Minibinder substitutions against ribosomal protein uS5

The target was small ribosomal subunit protein uS5 from Candidatus Shapirobacteria.

Target sequence: MDTSQNNQRARFEKYEKPVSEFTDKVMEIKRVSKKTKGGNQVSFTALVVSGDKKSRVGLGHARAKSVADAIAKAIKKAQKSLVSIPIVNGTISTAMTLKFKGAIVMLRPGKKGSGLIAGGPVRAVIELAGIQDLVSKIIGSKNKSVNVMATFKALKSL

Starting binder sequence: HEQEEIERLQDEILRVMTEVAQLSEHPSARFYRLMAEFHAAKEPAQFRAVLEALKRRKAELEAQ

Modelled complex:
Amino acid sequence: MDTSQNNQRARFEKYEKPVSEFTDKVMEIKRVSKKTKGGNQVSFTALVVSGDKKSRVGLGHARAKSVADAIAKAIKKAQKSLVSIPIVNGTISTAMTLKFKGAIVMLRPGKKGSGLIAGGPVRAVIELAGIQDLVSKIIGSKNKSVNVMATFKALKSL
Amino acid sequence: HEQEEIERLQDEILRVMTEVAQLSEHPSARFYRLMAEFHAAKEPAQFRAVLEALKRRKAELEAQ
């Protein structure tokens, strides 16, 4: 059926999901080295946010020996952690504050048409959840992973 | 020297890879192909080629 180029393309299509209502956004990729006296063990972690841009969002954090495998695992974990966010008129109904690992996440309803007031990684989580208008602030952490996780935990608590 | 260059290239590749992934709604087959090339790379020239391809992809996405 296929040439060697087609076989190589099919080899990577297992990482692409079928057409679906979910968007998967890779938030962070890190190399992890575990030092031993006999040498280093190298693996990769991936942090992925998945959402339908309507009401559901999930978060996955996974580790594997290759970046591709870490991302695929993280997508599966994100799909297993999907939660429905109570969105009313494009925003949340009440303000909230949540602490997570040194980060303090503050979320407030946004006025209609204001858009998202959020930093880059935090914005991605909020967008994938389907929230159109929101004011957010995170203080106490500049770690992208922590801030993404804190935002997801805050949304989940709504 | 060469091992230090490889590690520096790997770190830069992961930074650009993350930036590329954040500029799109989901990873593409081309993105996964570049990740596979990264995984298979052993020598600095192979890592530089992956980095260059990722930088080109980033520029394409930013121009949209």

Every structure and every effect on binding described here was predicted by computation, not measured.

The first mutant of the starting baseline was Met17Trp, at a binder helix 1 residue that lay against target Val67. Predicted affinity was essentially unchanged. The binder shifted, and the indole met target Val26, Ile29 and Ile71, while binder Ala21 and Glu25 lost contacts. The gains and losses may have cancelled.

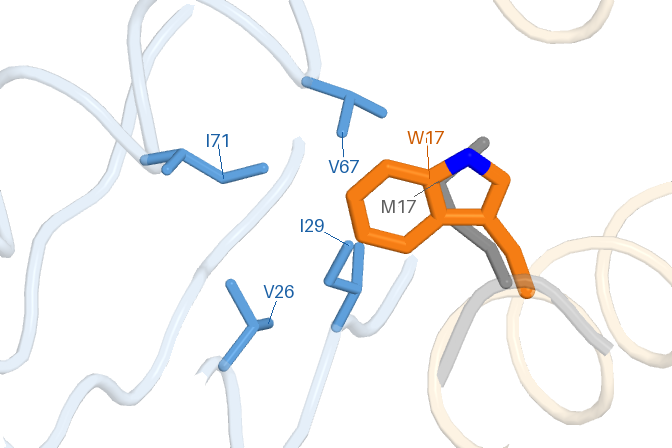
Met17Trp, with the old side chain gray, the new one orange, and target Val26, Ile29, Val67 and Ile71 blue. Here and below, any dashes link polar atoms that lie close in one sampled model; the discussion ignores those that don't recur across predictions.

Leu14Gln + Ala29Met replaced a helix 1 leucine resting on target Arg31 and Phe44, and a helix 2 alanine whose backbone hydrogen-bonded to target Glu16. Predicted affinity fell sharply. No reliable pose emerged; losing the leucine's nonpolar contact was a plausible cause, but neither substitution was tested alone.

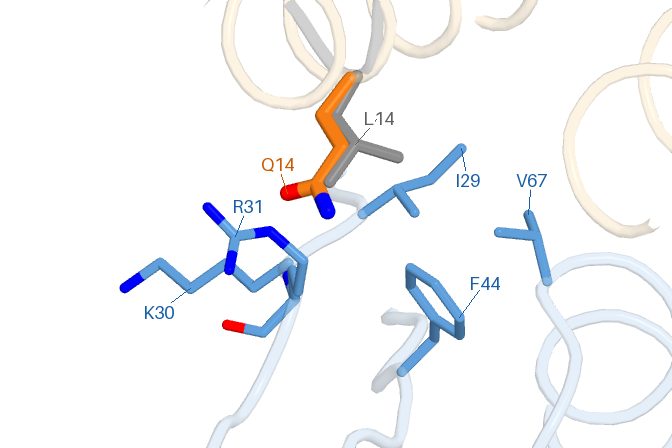
Leu14Gln laid onto the baseline pose, with target Ile29, Lys30, Arg31, Phe44 and Val67.

Ser24Arg altered a binder loop residue that only grazed target Lys25. The mutant was expected to bind about as well as the baseline. Arginine also barely reached that lysine, suggesting that this side chain contributed little.

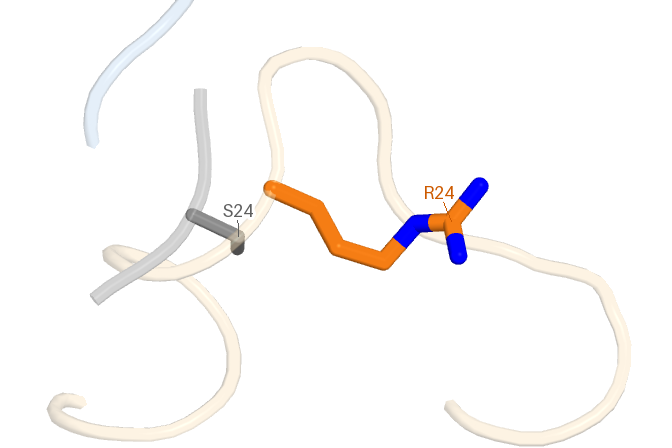
Ser24Arg, with no target residue near enough to be drawn.

In Ala21Gln + Glu25Asn, the original alanine touched target Val26, and the loop glutamate formed a salt bridge with target Lys53. Predicted affinity held steady. Glutamine stayed on target Val26, and asparagine preserved contact with target Thr23 and a backbone hydrogen bond to target Asp24. The lost salt bridge seemed dispensable, unless glutamine compensated.

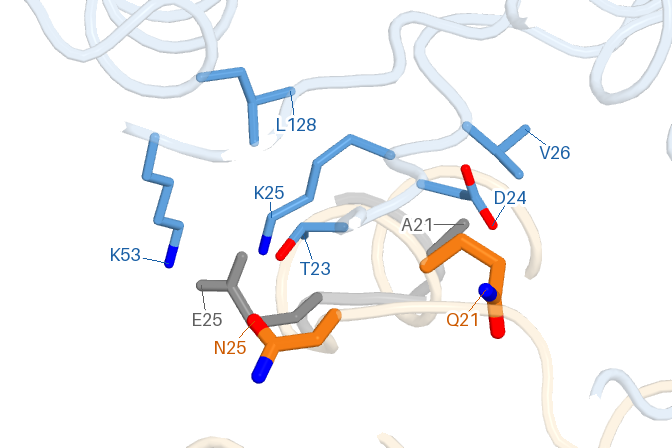
Ala21Gln + Glu25Asn, with target Thr23, Asp24, Lys25, Val26 and Lys53.

Ala29Ser changed the binder alanine beside target Glu16. It made no real difference to predicted affinity. Serine still touched the glutamate but lost the backbone hydrogen bond, which apparently mattered little.

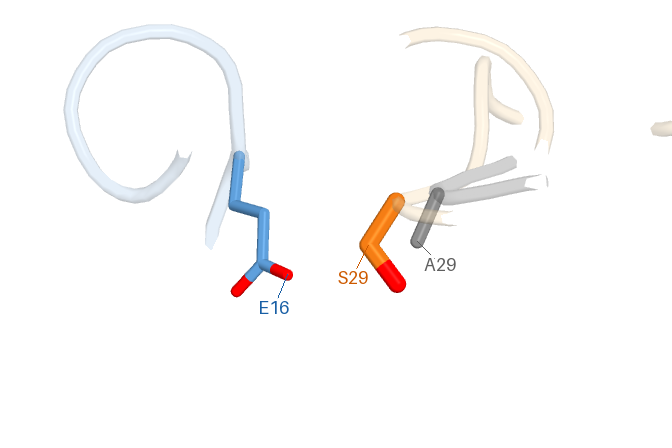
Ala29Ser beside target Glu16.

Glu7Trp + Met17Arg replaced a helix 1 glutamate that brushed target Arg31 and the methionine on target Val67. This was expected to be a much weaker binder, and it could not be placed with confidence. A charge at binder position 17 might have suited the nonpolar surface poorly, though the tryptophan could also have been responsible.

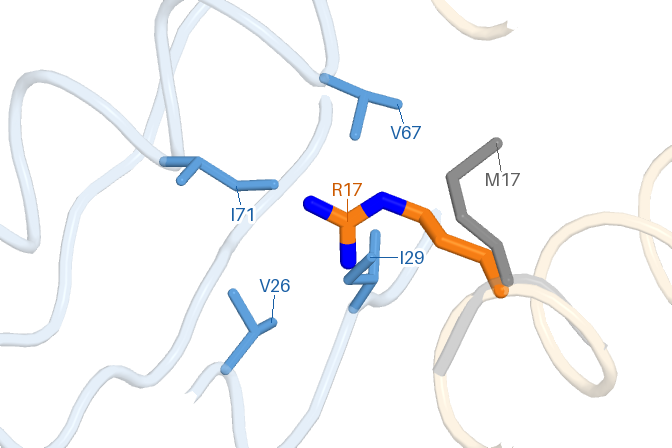
Met17Arg laid onto the baseline pose, with target Val26, Ile29, Val67 and Ile71.

Tyr32Phe removed the hydroxyl from a helix 2 ring lying against target Tyr15, Ala68 and Ile71. Predicted affinity stayed level. Phenylalanine kept the same partners, so the hydroxyl appeared unnecessary.

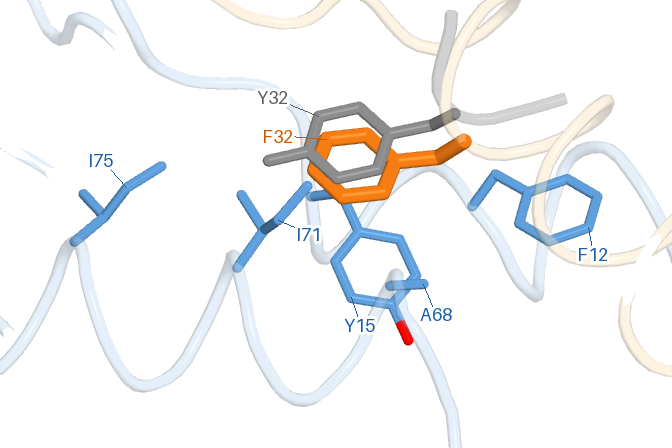
Tyr32Phe, with target Phe12, Tyr15, Ala68, Ile71 and Ile75.

Gln10Trp + Gln22Met exchanged two helix 1 glutamines: the first skimmed target Arg31, and the second hydrogen-bonded to target Lys25 and the backbone of target Met27. Predicted affinity fell, and the pose was uncertain. Methionine cannot replace an amide's hydrogen bond to backbone, but that possible cost could not be separated from the bulk added at binder position 10.

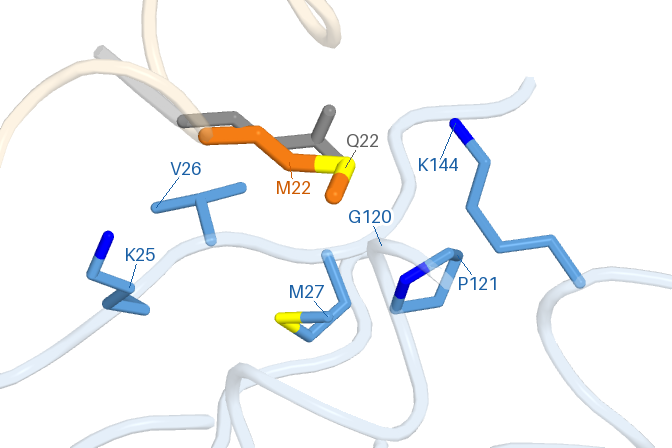
Gln22Met, with target Lys25, Val26, Met27 and Lys144.

Ala29Tyr + Phe38Thr changed the alanine on target Glu16 and a helix 2 phenylalanine seated against target Phe44 and Val67. A weaker binder was predicted, with no dependable pose. Threonine may have been too small to cover that hydrophobic patch, or tyrosine too large for its site.

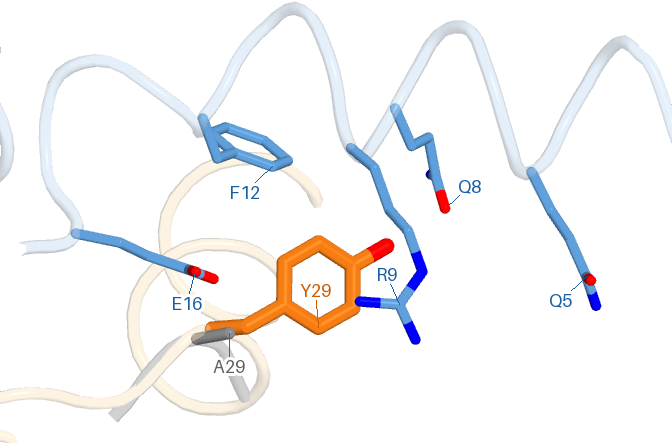
Ala29Tyr, with target Gln5, Gln8, Arg9, Phe12 and Glu16.

Tyr32Ile put a branched aliphatic side chain in place of the ring on target Tyr15, Ala68 and Ile71. Predicted affinity was about the same. In a shifted pose, isoleucine touched target Tyr15 and Glu16, suggesting that the binder did not need an aromatic ring here.

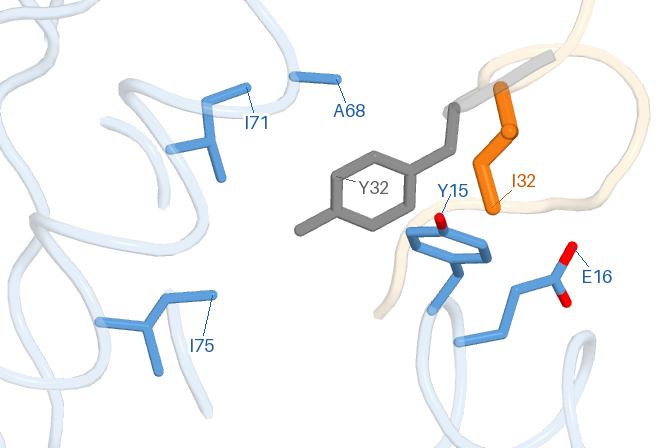
Tyr32Ile, with target Tyr15, Glu16, Ala68, Ile71 and Ile75.

Ala21Leu enlarged the helix 1 alanine that faced Val26 on a target strand. Predicted affinity rose sharply, and this mutant replaced the starting design as the baseline. Leucine still met target Val26, but the binder shifted, bringing its Glu7 and Gln10 against target Arg31 and its Leu14 against target Ile29. Binder Met17 left target Val67, and binder Glu25 lost contacts with target Thr23 and Asp24. Similar shifts had accompanied Met17Trp and Tyr32Ile without benefit, so the gain probably came from leucine filling nonpolar space beside the valine.

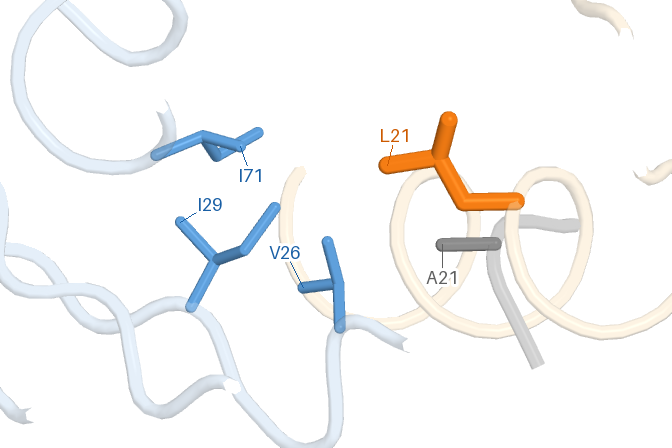
Ala21Leu, with target Val26, Ile29 and Ile71.

Gln10Tyr, made on the Ala21Leu baseline, replaced a glutamine now lying against target Arg31. Predicted affinity dropped steeply. Tyrosine reached both target Arg31 and Phe44, and binder Glu7 gained a salt bridge to that arginine, but binder Leu14 lost target Lys30 and binder Met35 lost target Ala68. The ring may have disturbed the surrounding fit, although the contacts did not explain so large a fall.

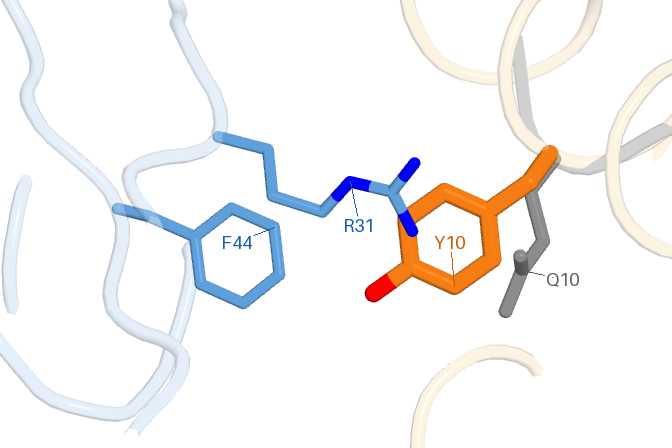
Gln10Tyr, with the baseline laid onto the new pose beside target Arg31 and Phe44.

Thr18Lys replaced a helix 1 threonine hydrogen-bonded to the backbone of target Ile29. The result was expected to be a far weaker binder. The bond disappeared, the new lysine sat near target Lys144, and binder His39 lost its hold on target Phe44 and Val67. Charge repulsion and the missing bond probably both contributed.

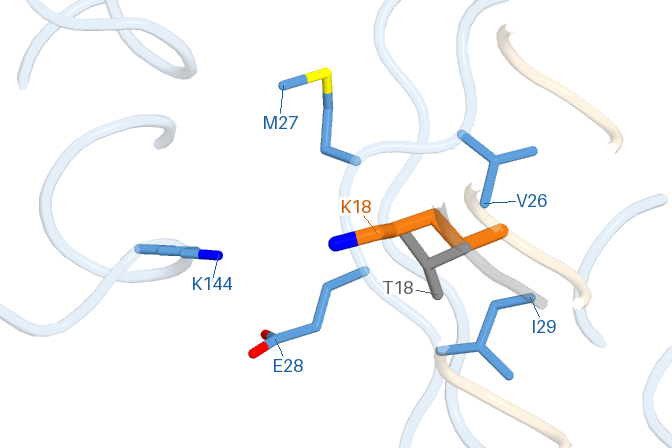
Thr18Lys, with target Val26, Met27, Glu28, Ile29 and Lys144.

Gln10Asp + Met17Phe changed the glutamine on target Arg31 and a methionine that now only brushed target Ile29. Predicted affinity fell heavily, and no trustworthy pose was available to explain why. An acid near the arginine might have looked attractive, but the pair failed together and neither substitution could be singled out.

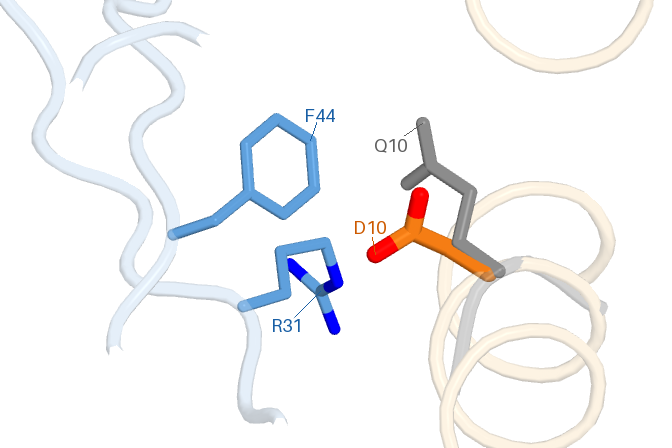
Gln10Asp laid onto the baseline pose, with target Arg31 and Phe44.

Glu7Asp + His39Glu shortened the glutamate on target Arg31 and replaced a helix 2 histidine that touched target Phe44, Ser66 and Val67, hydrogen-bonding to the valine's backbone. Predicted affinity fell. Aspartate formed a salt bridge with target Arg31, while the new glutamate traded the histidine's contacts for a hydrogen bond to target Gln8. That trade seemed the likelier cost, though it was not isolated.

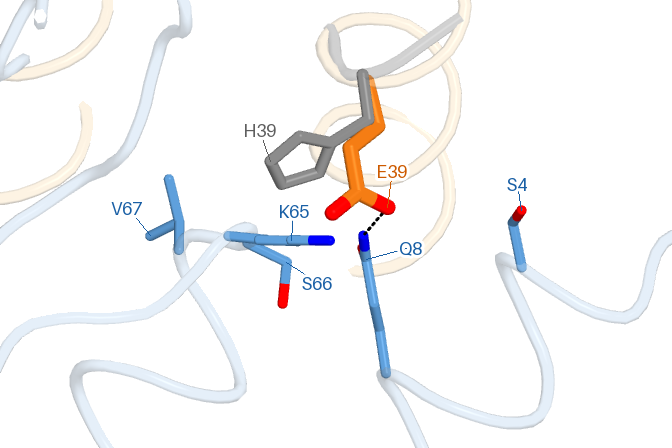
His39Glu, with the baseline laid onto the new pose beside target Gln8, Lys65, Ser66 and Val67.

Pro27Ile + Phe31Ser altered a loop proline and a helix 2 phenylalanine, neither in steady contact with the target. This was expected to be a stronger binder, and both substitutions joined Ala21Leu in the baseline. Isoleucine lightly touched target Val26 and Ile71, while serine made no lasting contact. Binder Met17 and Met35 settled against target Ile29 and Ile71 respectively, and binder Glu25 formed a salt bridge with target Lys53, although binder His39 lost target Phe44 and Val67. The benefit may have come indirectly from how the helices sat, and could not be assigned to either substitution.

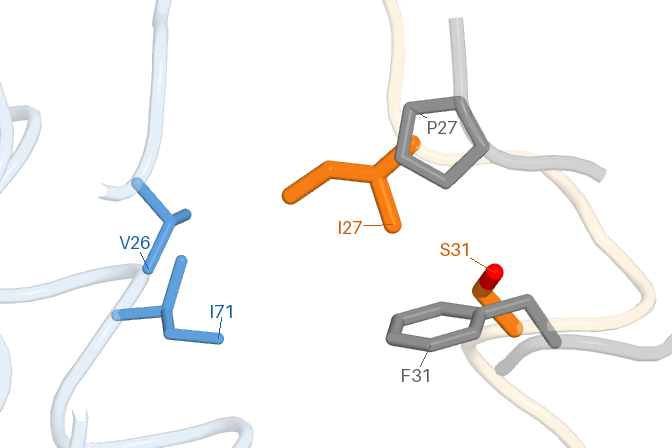
Pro27Ile + Phe31Ser, with the previous baseline laid onto the new pose beside target Val26 and Ile71.

Leu21Lys replaced the binder leucine resting on target Val26. Predicted affinity fell far below the baseline. Lysine reached target Val26 and Ile71, while binder Met35 lost that isoleucine. Placing a charge against this nonpolar patch probably cost more than the contact returned.

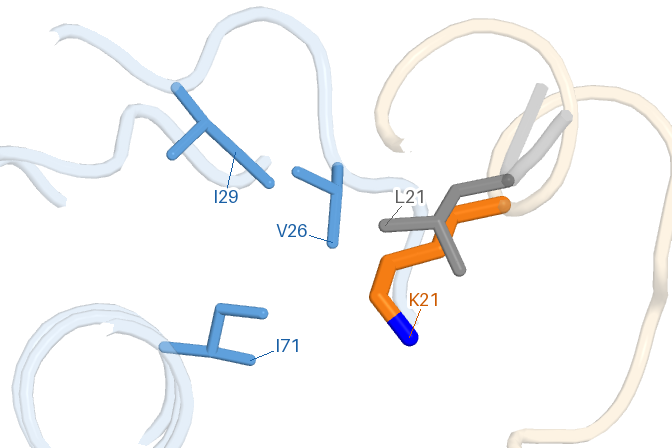
Leu21Lys, with target Val26, Ile29 and Ile71.

The best design overall carried Ala21Leu + Pro27Ile + Phe31Ser. Its interface was modelled with confidence, and it was expected to be a much stronger binder than the start.

Final binder sequence: HEQEEIERLQDEILRVMTEVLQLSEHISARSYRLMAEFHAAKEPAQFRAVLEALKRRKAELEAQ

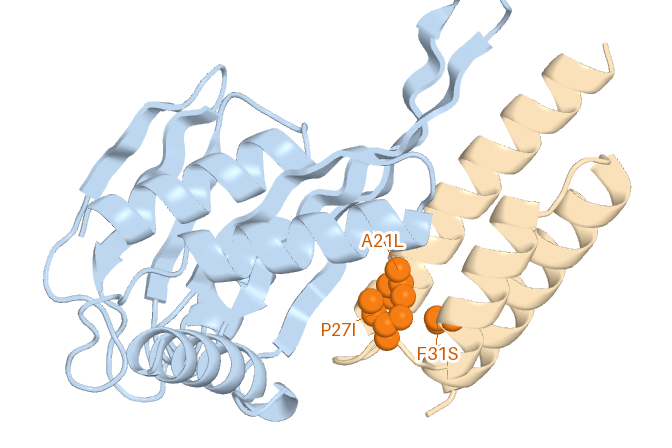
The final complex, with the target pale blue, the binder pale orange, and Ala21Leu, Pro27Ile and Phe31Ser as orange spheres.

The predictions favored a binder that covered the target's nonpolar patches with hydrophobic side chains. The clearest case was leucine at binder position 21, against target Val26. Binder Leu14 spanned target Ile29, Lys30, Arg31 and Phe44, and binder Met17 also met target Ile29. From helix 2, binder Met35 covered target Val67, Ala68 and Ile71, and binder Phe38 lay on target Phe44 and Val67. Polar residues completed the interface: binder Glu7, Gln10 and the salt-bridging Asp11 around target Arg31, binder Gln22 bonded to the backbone of target Val26 and Met27, and binder His39 on target Ser66. Most of these roles rested on modelled contacts or paired substitutions.

Within the binder, the predictions also favored keeping Thr18 and taking Ile27 and Ser31 together, while Arg24, Ser29, and Phe32 or Ile32 were tolerated in the starting design. They argued most directly against lysine at positions 18 or 21 and tyrosine at position 10. With less certainty, because only paired substitutions were tried, they discouraged a charge at 17 or 39, a polar replacement at 14 or 38, and losing the amide at 22.